The target is a DUF4177 domain-containing protein from Microbacterium, possibly a single domain of it.

Target sequence: MANRTRFITIDTRQYTEAAGEIASNRARQQREEDLNAYGTQGYALLSTVTIPTHDGLRIVDTLARTDESY

The starting design is a minibinder of 82 residues: SNEKLLLLYSIKMVIRKIIRRAKKLGNQKIKDKAQELLVKVMEKIEANGGDPYENVPVDLDLSSYSDEQLKKLIKIIEKILA

The two are predicted to dock like this:
């Protein structure tokens, strides 16, 4: 039986400045919601990396799901 | 279309509000269904050429919604996303 693996990426922005605190908090809440939602659909978290930016960082999650297919 | 994509973004935000309200109500069944719909709407946004992580504001307050009102919203959303 051949399996197909699907990958998705969740990209979450965080800001270091105080003016971005509300946006950063909302983005982390959304990230948690997305991770949980994909988890109920059989996606597993494979990796999380952070990428520095000039005003903060990006949190990049890679998720995968293996489907049974021909 | 632009109109379909705006509708999908609005539905995504409503689904997030349902998840948050269902969590406060302790209703795992509603939360699970809303999480399923969240993945569906994100897939439809992407299929329509949108960025599934983009947000639009939605002025809808669910803080007083009951389990039955959330179930009604879920049914409407299911119909739209079908």
């Amino acid at each position: 039986m051949a399996n197909r693996t699907r990958f998705i990426t969740i990209d979450t922005r965080q800001y270091t400045e105080a003016a971005g605190e509300i946006a950063s908090n909302r983005a982390r809440q959304q990230r948690e919601e997305d991770l949980n939602a994909y988890g109920t659909q059989g996606y597993a978290l494979l990796s999380t990396v952070t990428i520095p930016t000039h005003d903060g960082l990006r949190i990049v999650d890679t998720l995968a799901r293996t489907d049974e297919s021909y | 279309s632009n109109e379909k994509l705006l509708l999908l973004y609005s539905i995504k935000m409503v689904i997030r509000k349902i998840i948050r309200r269902a969590k406060k109500l302790g209703n795992q069944k509603i939360k699970d269904k809303a999480q399923e719909l969240l993945v569906k709407v994100m897939e439809k946004i992407e299929a329509n050429g949108g960025d599934p992580y983009e947000n639009v504001p939605v002025d809808l307050d669910l803080s007083s919604y009951s389990d039955e009102q959330l179930k009604k919203l879920i049914k409407i959303i299911e119909k739209i996303l079908a």

The site centers on a target helix, where polar Q30 and acidic E33 and D34 lead into a patch formed by A37, Y38, T40 and Q41. A target strand adds T9 and I10. The binder meets this surface with its first two helices and a loop. Nothing here is measured: the structures are predictions, and every binding outcome is inferred from them. Each mutant is built on and compared with the parent sequence, meaning the best design so far.

## Mutant 1: Q35E + P57E

Binder Q35, on helix 2, rests against target A37 and T40, while P57 in the binder loop has no stable target contact. The pair is predicted to be severely damaging. No reliable binding pose emerges, so the added negative charge cannot be separated from the loss of a loop-stiffening proline.

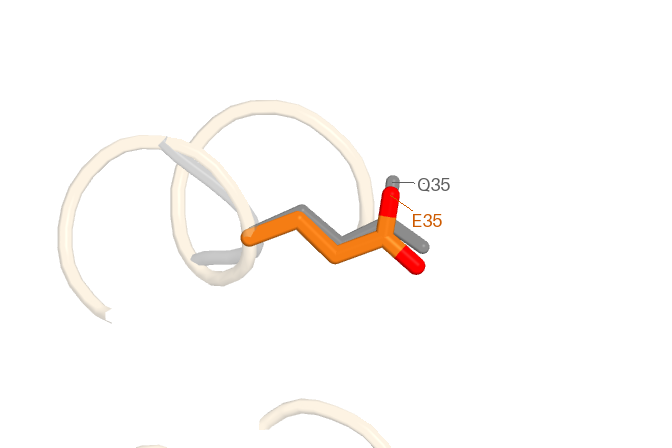
Q35E with the parent overlaid on the new pose and no target residue in range; close-ups show old side chains in gray, new ones in orange and any target residues in blue. Only one of the repeated predictions is pictured each time, with dashes for its possible hydrogen bonds; the text counts only contacts that most of the models share.

## Mutant 2: R20E + Q35R

Binder R20, on helix 1, forms a salt bridge with target E33, and binder Q35 touches target A37 and T40. This mutant underperforms badly in silico, and its placement is uncertain. Repulsion between the new glutamate and target E33 is plausible, although Q35R may contribute.

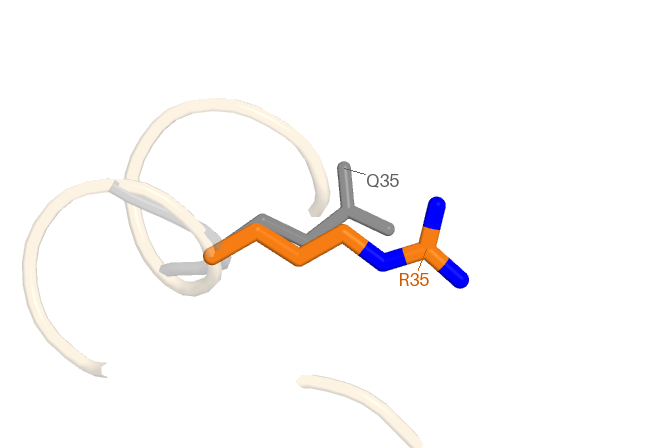
Q35R, with the parent overlaid on the new pose and no target residue nearby.

## Mutant 3: R16W + Q35M

On helix 1, binder R16 lies against target Q30 and pairs with target E33 and D34; binder Q35 contacts target A37 and T40. The substitutions are predicted to be highly damaging. The complex is poorly defined, perhaps because tryptophan offers no positive charge to the acidic patch.

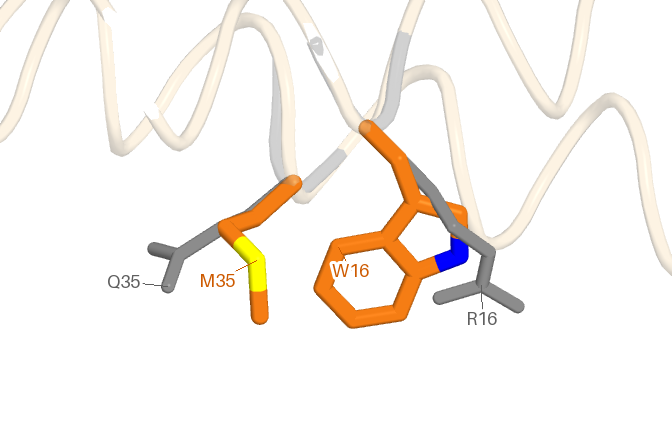
R16W + Q35M, overlaid with the parent, with no target residue in range.

## Mutant 4: R20E + L38M

Binder R20 pairs with target E33, and binder L38, on helix 2, covers target A37. In silico, the mutant underperforms the parent sequence. It has no dependable pose. Both mutants carrying R20E lose ground, which suggests a charge mismatch without isolating it.

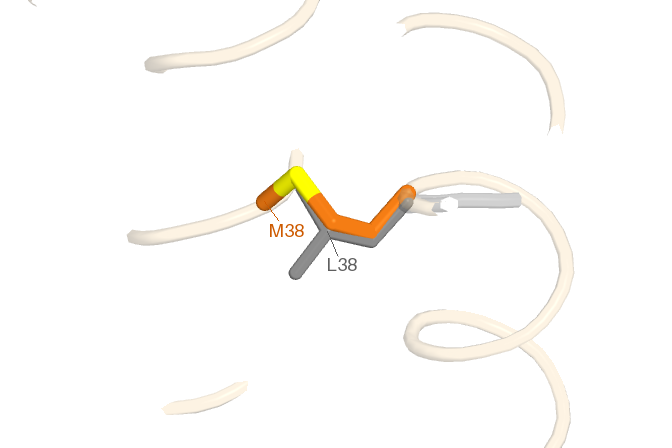
L38M, overlaid with the parent, with no target residue close enough to draw.

## Mutant 5: V39N + Y53W

Binder V39, on helix 2, sits among target A37, Y38 and Q41. In the binder loop, Y53 hydrogen bonds to the backbone of target T9 and leans on target I10. The combination underperforms by a wide margin in silico and cannot be placed reliably. Asparagine may be too polar for the valine's surroundings, or tryptophan may fit poorly beside the strand.

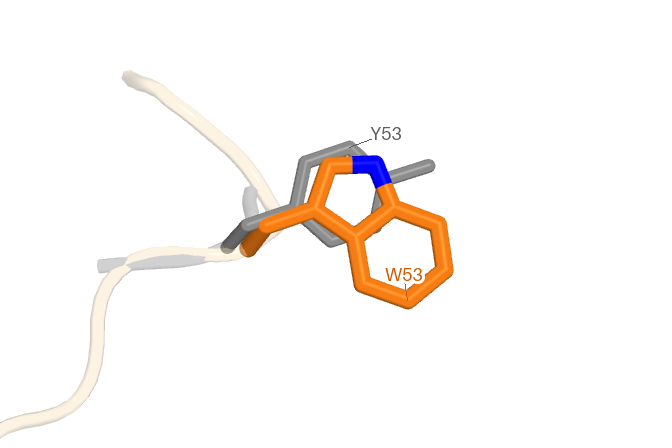
Y53W, superposed with the parent, with no target residue nearby.

## Mutant 6: Q35E + M42R

Binder Q35 touches target A37 and T40, and binder M42, farther along helix 2, lies against target D34. Together the changes are predicted to be strongly damaging, leaving no credible pose. Arginine might seem a natural partner for aspartate, but methionine's packing may matter more here.

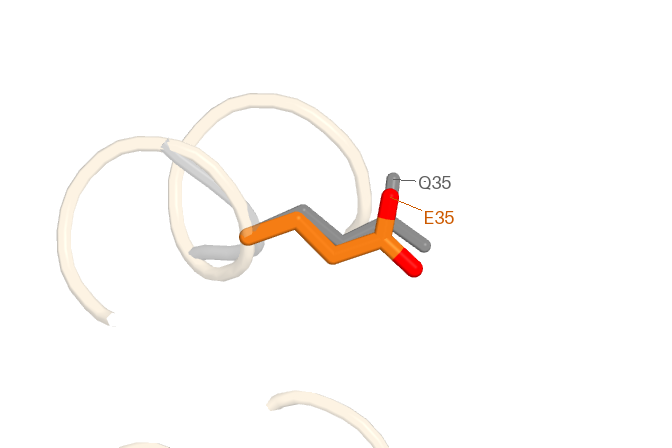
Q35E, overlaid with the parent, with no target residue in range.

## Mutant 7: L38I + V39Q

Binder L38 and V39 both contact target A37, and the valine also reaches target Y38 and Q41. The mutant greatly underperforms in silico. Its pose is unresolved; altered branching and a longer, polar side chain could each disturb a close fit around the small alanine.

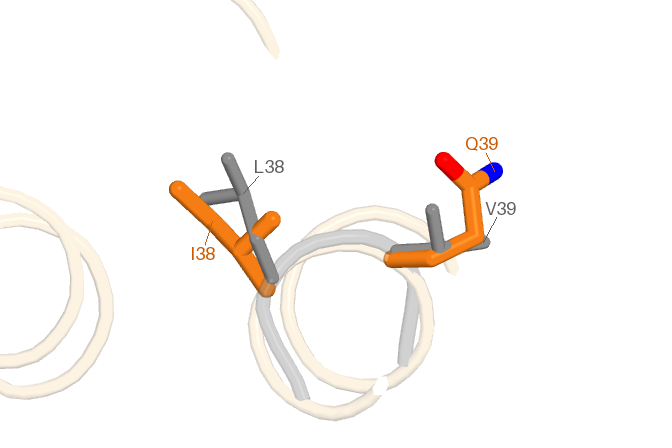
L38I + V39Q, superposed with the parent, with no target residue nearby.

## Mutant 8: Q35E + Y53G

Binder Q35 rests on target A37 and T40, while binder Y53 engages the target strand at T9 and I10. This mutant outperforms the starting design in silico and becomes the parent sequence.

Binder E35 now lies against target N36 and A37 and hydrogen bonds to target T40. Binder G53 makes no lasting contact, and binder R20 adds packing against target E33. The new hydrogen bond may help, or removing the ring may let the helices settle better. Since Q35E also appears in mutants 1 and 6, its value cannot be judged apart from its partner substitution.

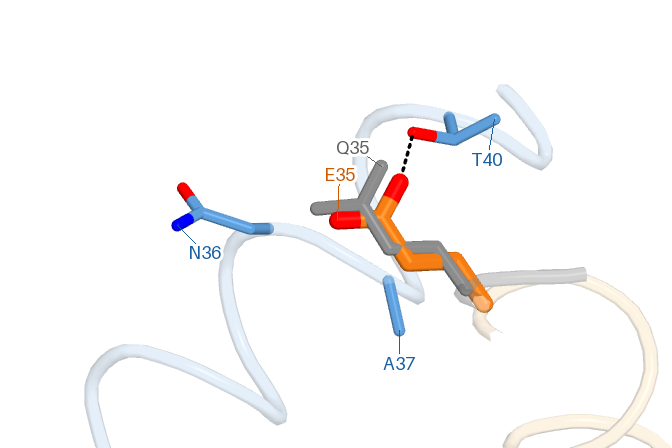
Q35E beside target N36, A37 and T40.

## Mutant 9: E35S + V39E

Binder E35 contacts target N36, A37 and T40, and binder V39 meets target A37, Y38 and Q41. Replacing both is predicted to be very damaging. No trustworthy pose remains. Serine may be too short to preserve the contacts, and burying a charge in the valine's place is probably costly.

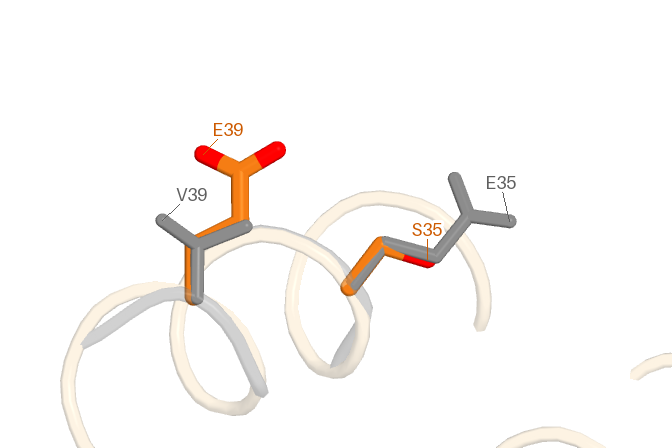
E35S + V39E, overlaid with the parent, with no target residue in range.

## Mutant 10: L38E + M42V

Binder L38 covers target A37, and in this parent sequence binder M42 touches target D34 and Y38. The result underperforms heavily in silico, without a well-defined complex. Glutamate is likely a poor match for alanine's methyl group, and valine lacks methionine's reach.

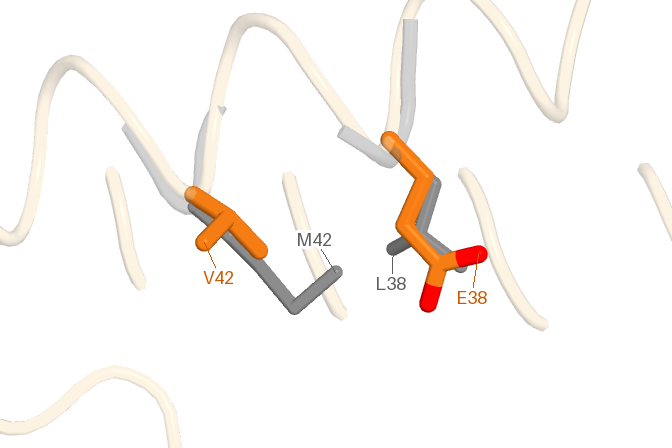
L38E + M42V, superposed with the parent, with no target residue nearby.

## Mutant 11: E36D + L38V

On helix 2, binder E36 rests against target Q41 and binder L38 against target A37. These substitutions are predicted to be severely damaging, and the pose becomes uncertain. Each keeps its chemical class but shortens the side chain, suggesting that length matters at one or both positions.

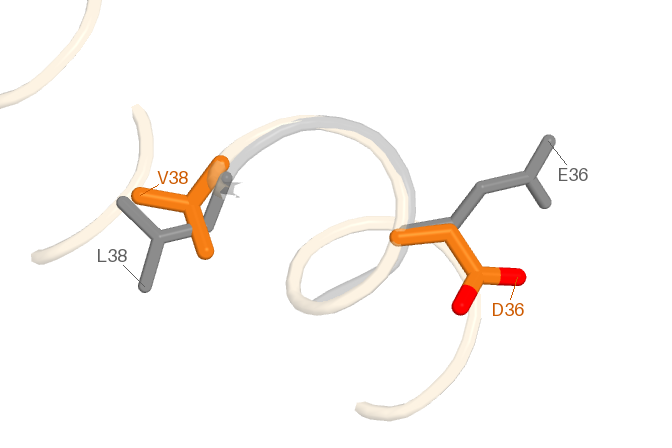
E36D + L38V, overlaid with the parent, with no target residue in range.

## Mutant 12: R16S + V39Y

Binder R16 engages target Q30, E33 and D34, while binder V39 fits among target A37, Y38 and Q41. In silico the pair underperforms sharply, yielding no reliable pose. Lost salt bridges, crowding by the tyrosine ring, or both could be responsible.

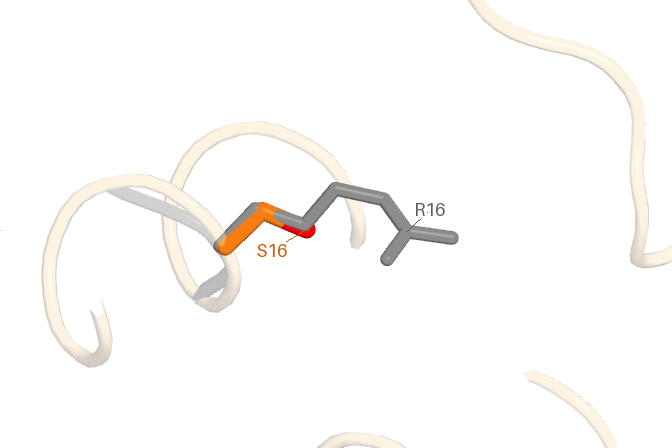
R16S, superposed with the parent, with no target residue nearby.

## Mutant 13: K31V + G53N

Neither binder K31, on helix 2, nor binder G53, in the loop, contacts the target consistently. The pair is predicted to be advantageous, and both substitutions enter the parent sequence. Binder V31 still has no stable contact, while binder N53 only grazes target T9, I10, D11 and Q30. A small amide may suit the strand edge, but such faint contacts do not fully explain the gain.

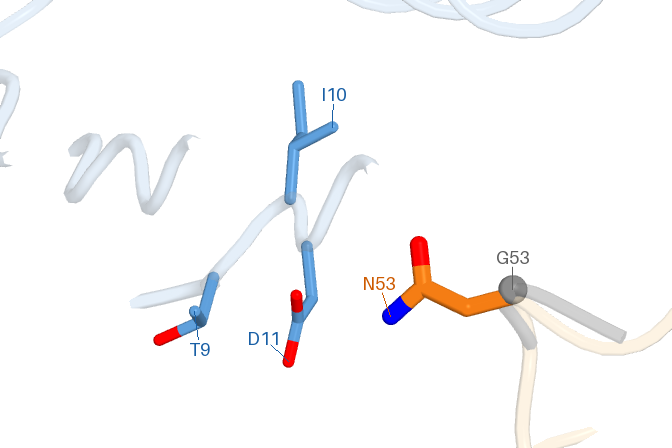
G53N beside target T9, I10 and D11.

## Mutant 14: E36L + M42Y

Binder E36 touches target Q41, and binder M42 lies across target D34 and Y38. This mutant underperforms substantially in silico, and its placement is too uncertain to assign contacts. A rigid ring may not fit where flexible methionine does, and leucine may suit the polar glutamine less well.

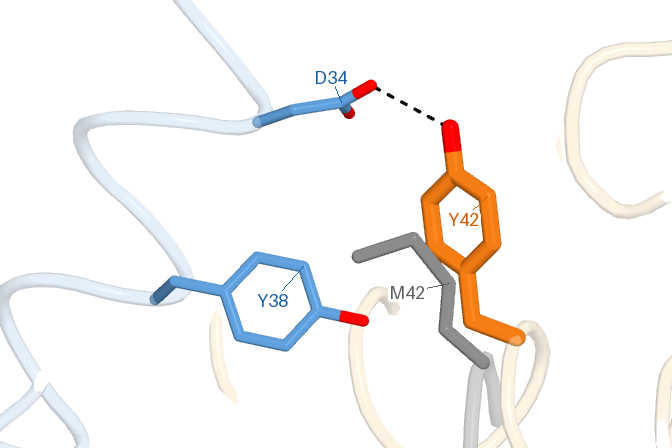
M42Y with target D34 and Y38.

## Mutant 15: R16V + E43W

Binder R16 contacts target Q30 and bridges to target E33 and D34; binder E43, on helix 2, just brushes target Y43. The combination is predicted to be highly damaging, with no dependable pose. Every replacement of binder R16 accompanies a large loss, pointing to its salt bridges, although none is tested alone.

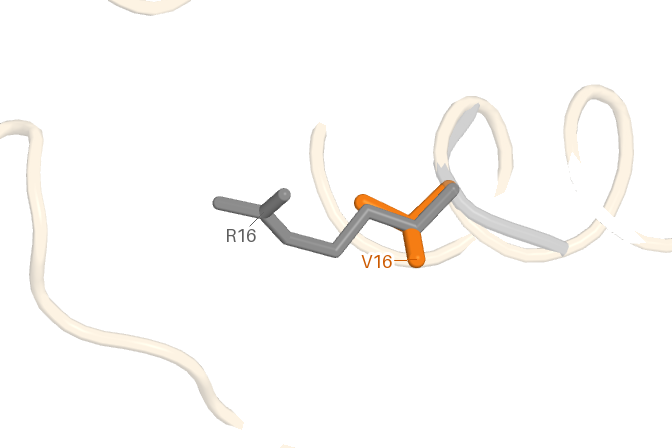
R16V, overlaid with the parent, with no target residue in range.

## Mutant 16: K23R + N53F

Binder K23, on helix 1, lightly touches target N36, and binder N53 skims target T9, I10, D11 and Q30. The mutant underperforms in silico. Binder R23 remains marginal, while binder F53 presses against target I10 and D34 and makes a backbone hydrogen bond with target Q30. These added contacts do not explain the loss, though covering an acidic residue with a nonpolar ring may carry a cost.

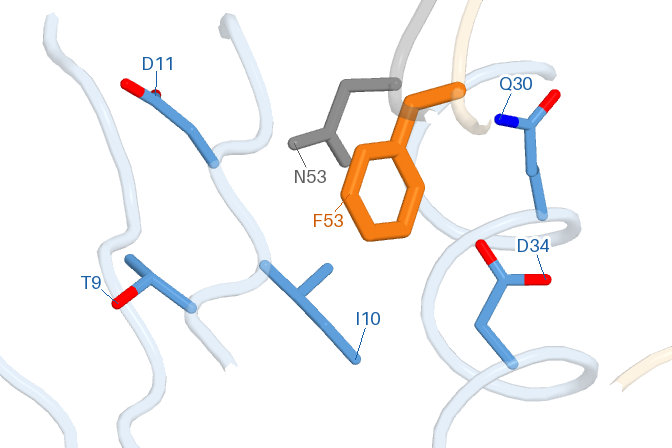
N53F among target T9, I10, D11, Q30 and D34.

## Mutant 17: M13E + V58L

Binder M13, on helix 1, and binder V58, in the loop, both lack persistent target contacts. The new sequence outperforms its parent in silico, so both substitutions carry forward. Binder E13 grazes target Q30, binder L58 gains no stable contact, and binder N55 now nestles against target Q30. The benefit may be indirect, through a small adjustment of the loop, and cannot be assigned to either substitution.

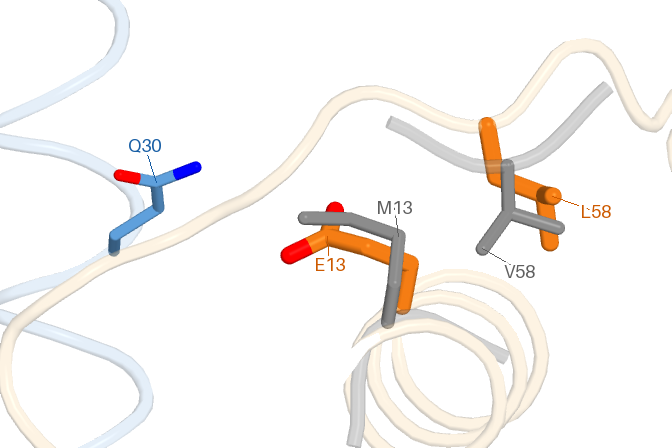
M13E + V58L with target Q30.

## Mutant 18: D32L + N53S

Binder D32, on helix 2, has no regular target partner, while in this parent sequence binder N53 hydrogen bonds to the backbone of target T9 and D11. The changes are predicted to be strongly damaging, and the pose is unresolved. Serine may be unable to span the same backbone groups, though an effect of D32L cannot be excluded.

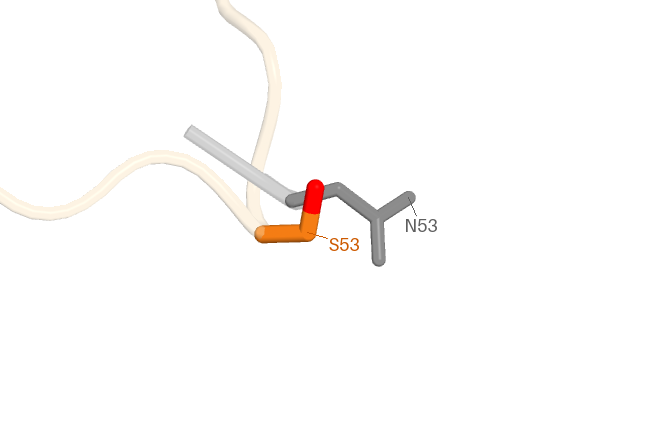
N53S, superposed with the parent, with no target residue nearby.

## What the predictions favor

The best design is mutant 17, which carries M13E + K31V + Q35E + Y53N + V58L relative to the start and far outperforms it in silico.

Final sequence: SNEKLLLLYSIKEVIRKIIRRAKKLGNQKIVDKAEELLVKVMEKIEANGGDPNENVPLDLDLSSYSDEQLKKLIKIIEKILA

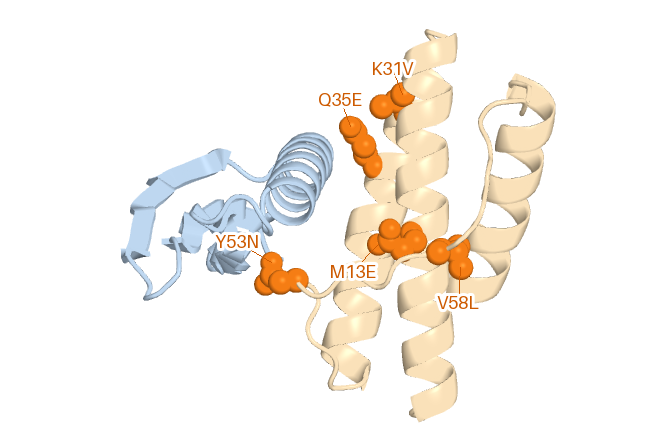
The final complex, with the target pale blue, the binder pale orange and side chains that differ from the start as orange spheres.

The predictions favor long, positive side chains opposite the target's acidic patch. Binder R16 forms salt bridges with target E33 and D34, and binder R20 pairs with target E33 while resting against target Q29.

On helix 2, they favor closely fitted nonpolar residues: binder L38 and V39 around target A37, and flexible binder M42 over target D34 and Y38. Glutamates border this core, with binder E35 against target N36, A37 and T40, binder E36 against target Q41, and binder E43 in a salt bridge with target R6.

In the loop, the modelled interface favors small amides. Binder N53 hydrogen bonds to the backbone of target T9 and D11, and binder N55 to target Q30. Mutants with tryptophan, phenylalanine or serine at binder position 53 lose ground.

Because all substitutions come in pairs, advice on single positions remains an inference. With that limit, the predictions argue against removing the positive charge at binder positions 16 and 20, shortening or reshaping the side chains at 36, 38 and 42, and placing polar, charged or bulky residues at 39.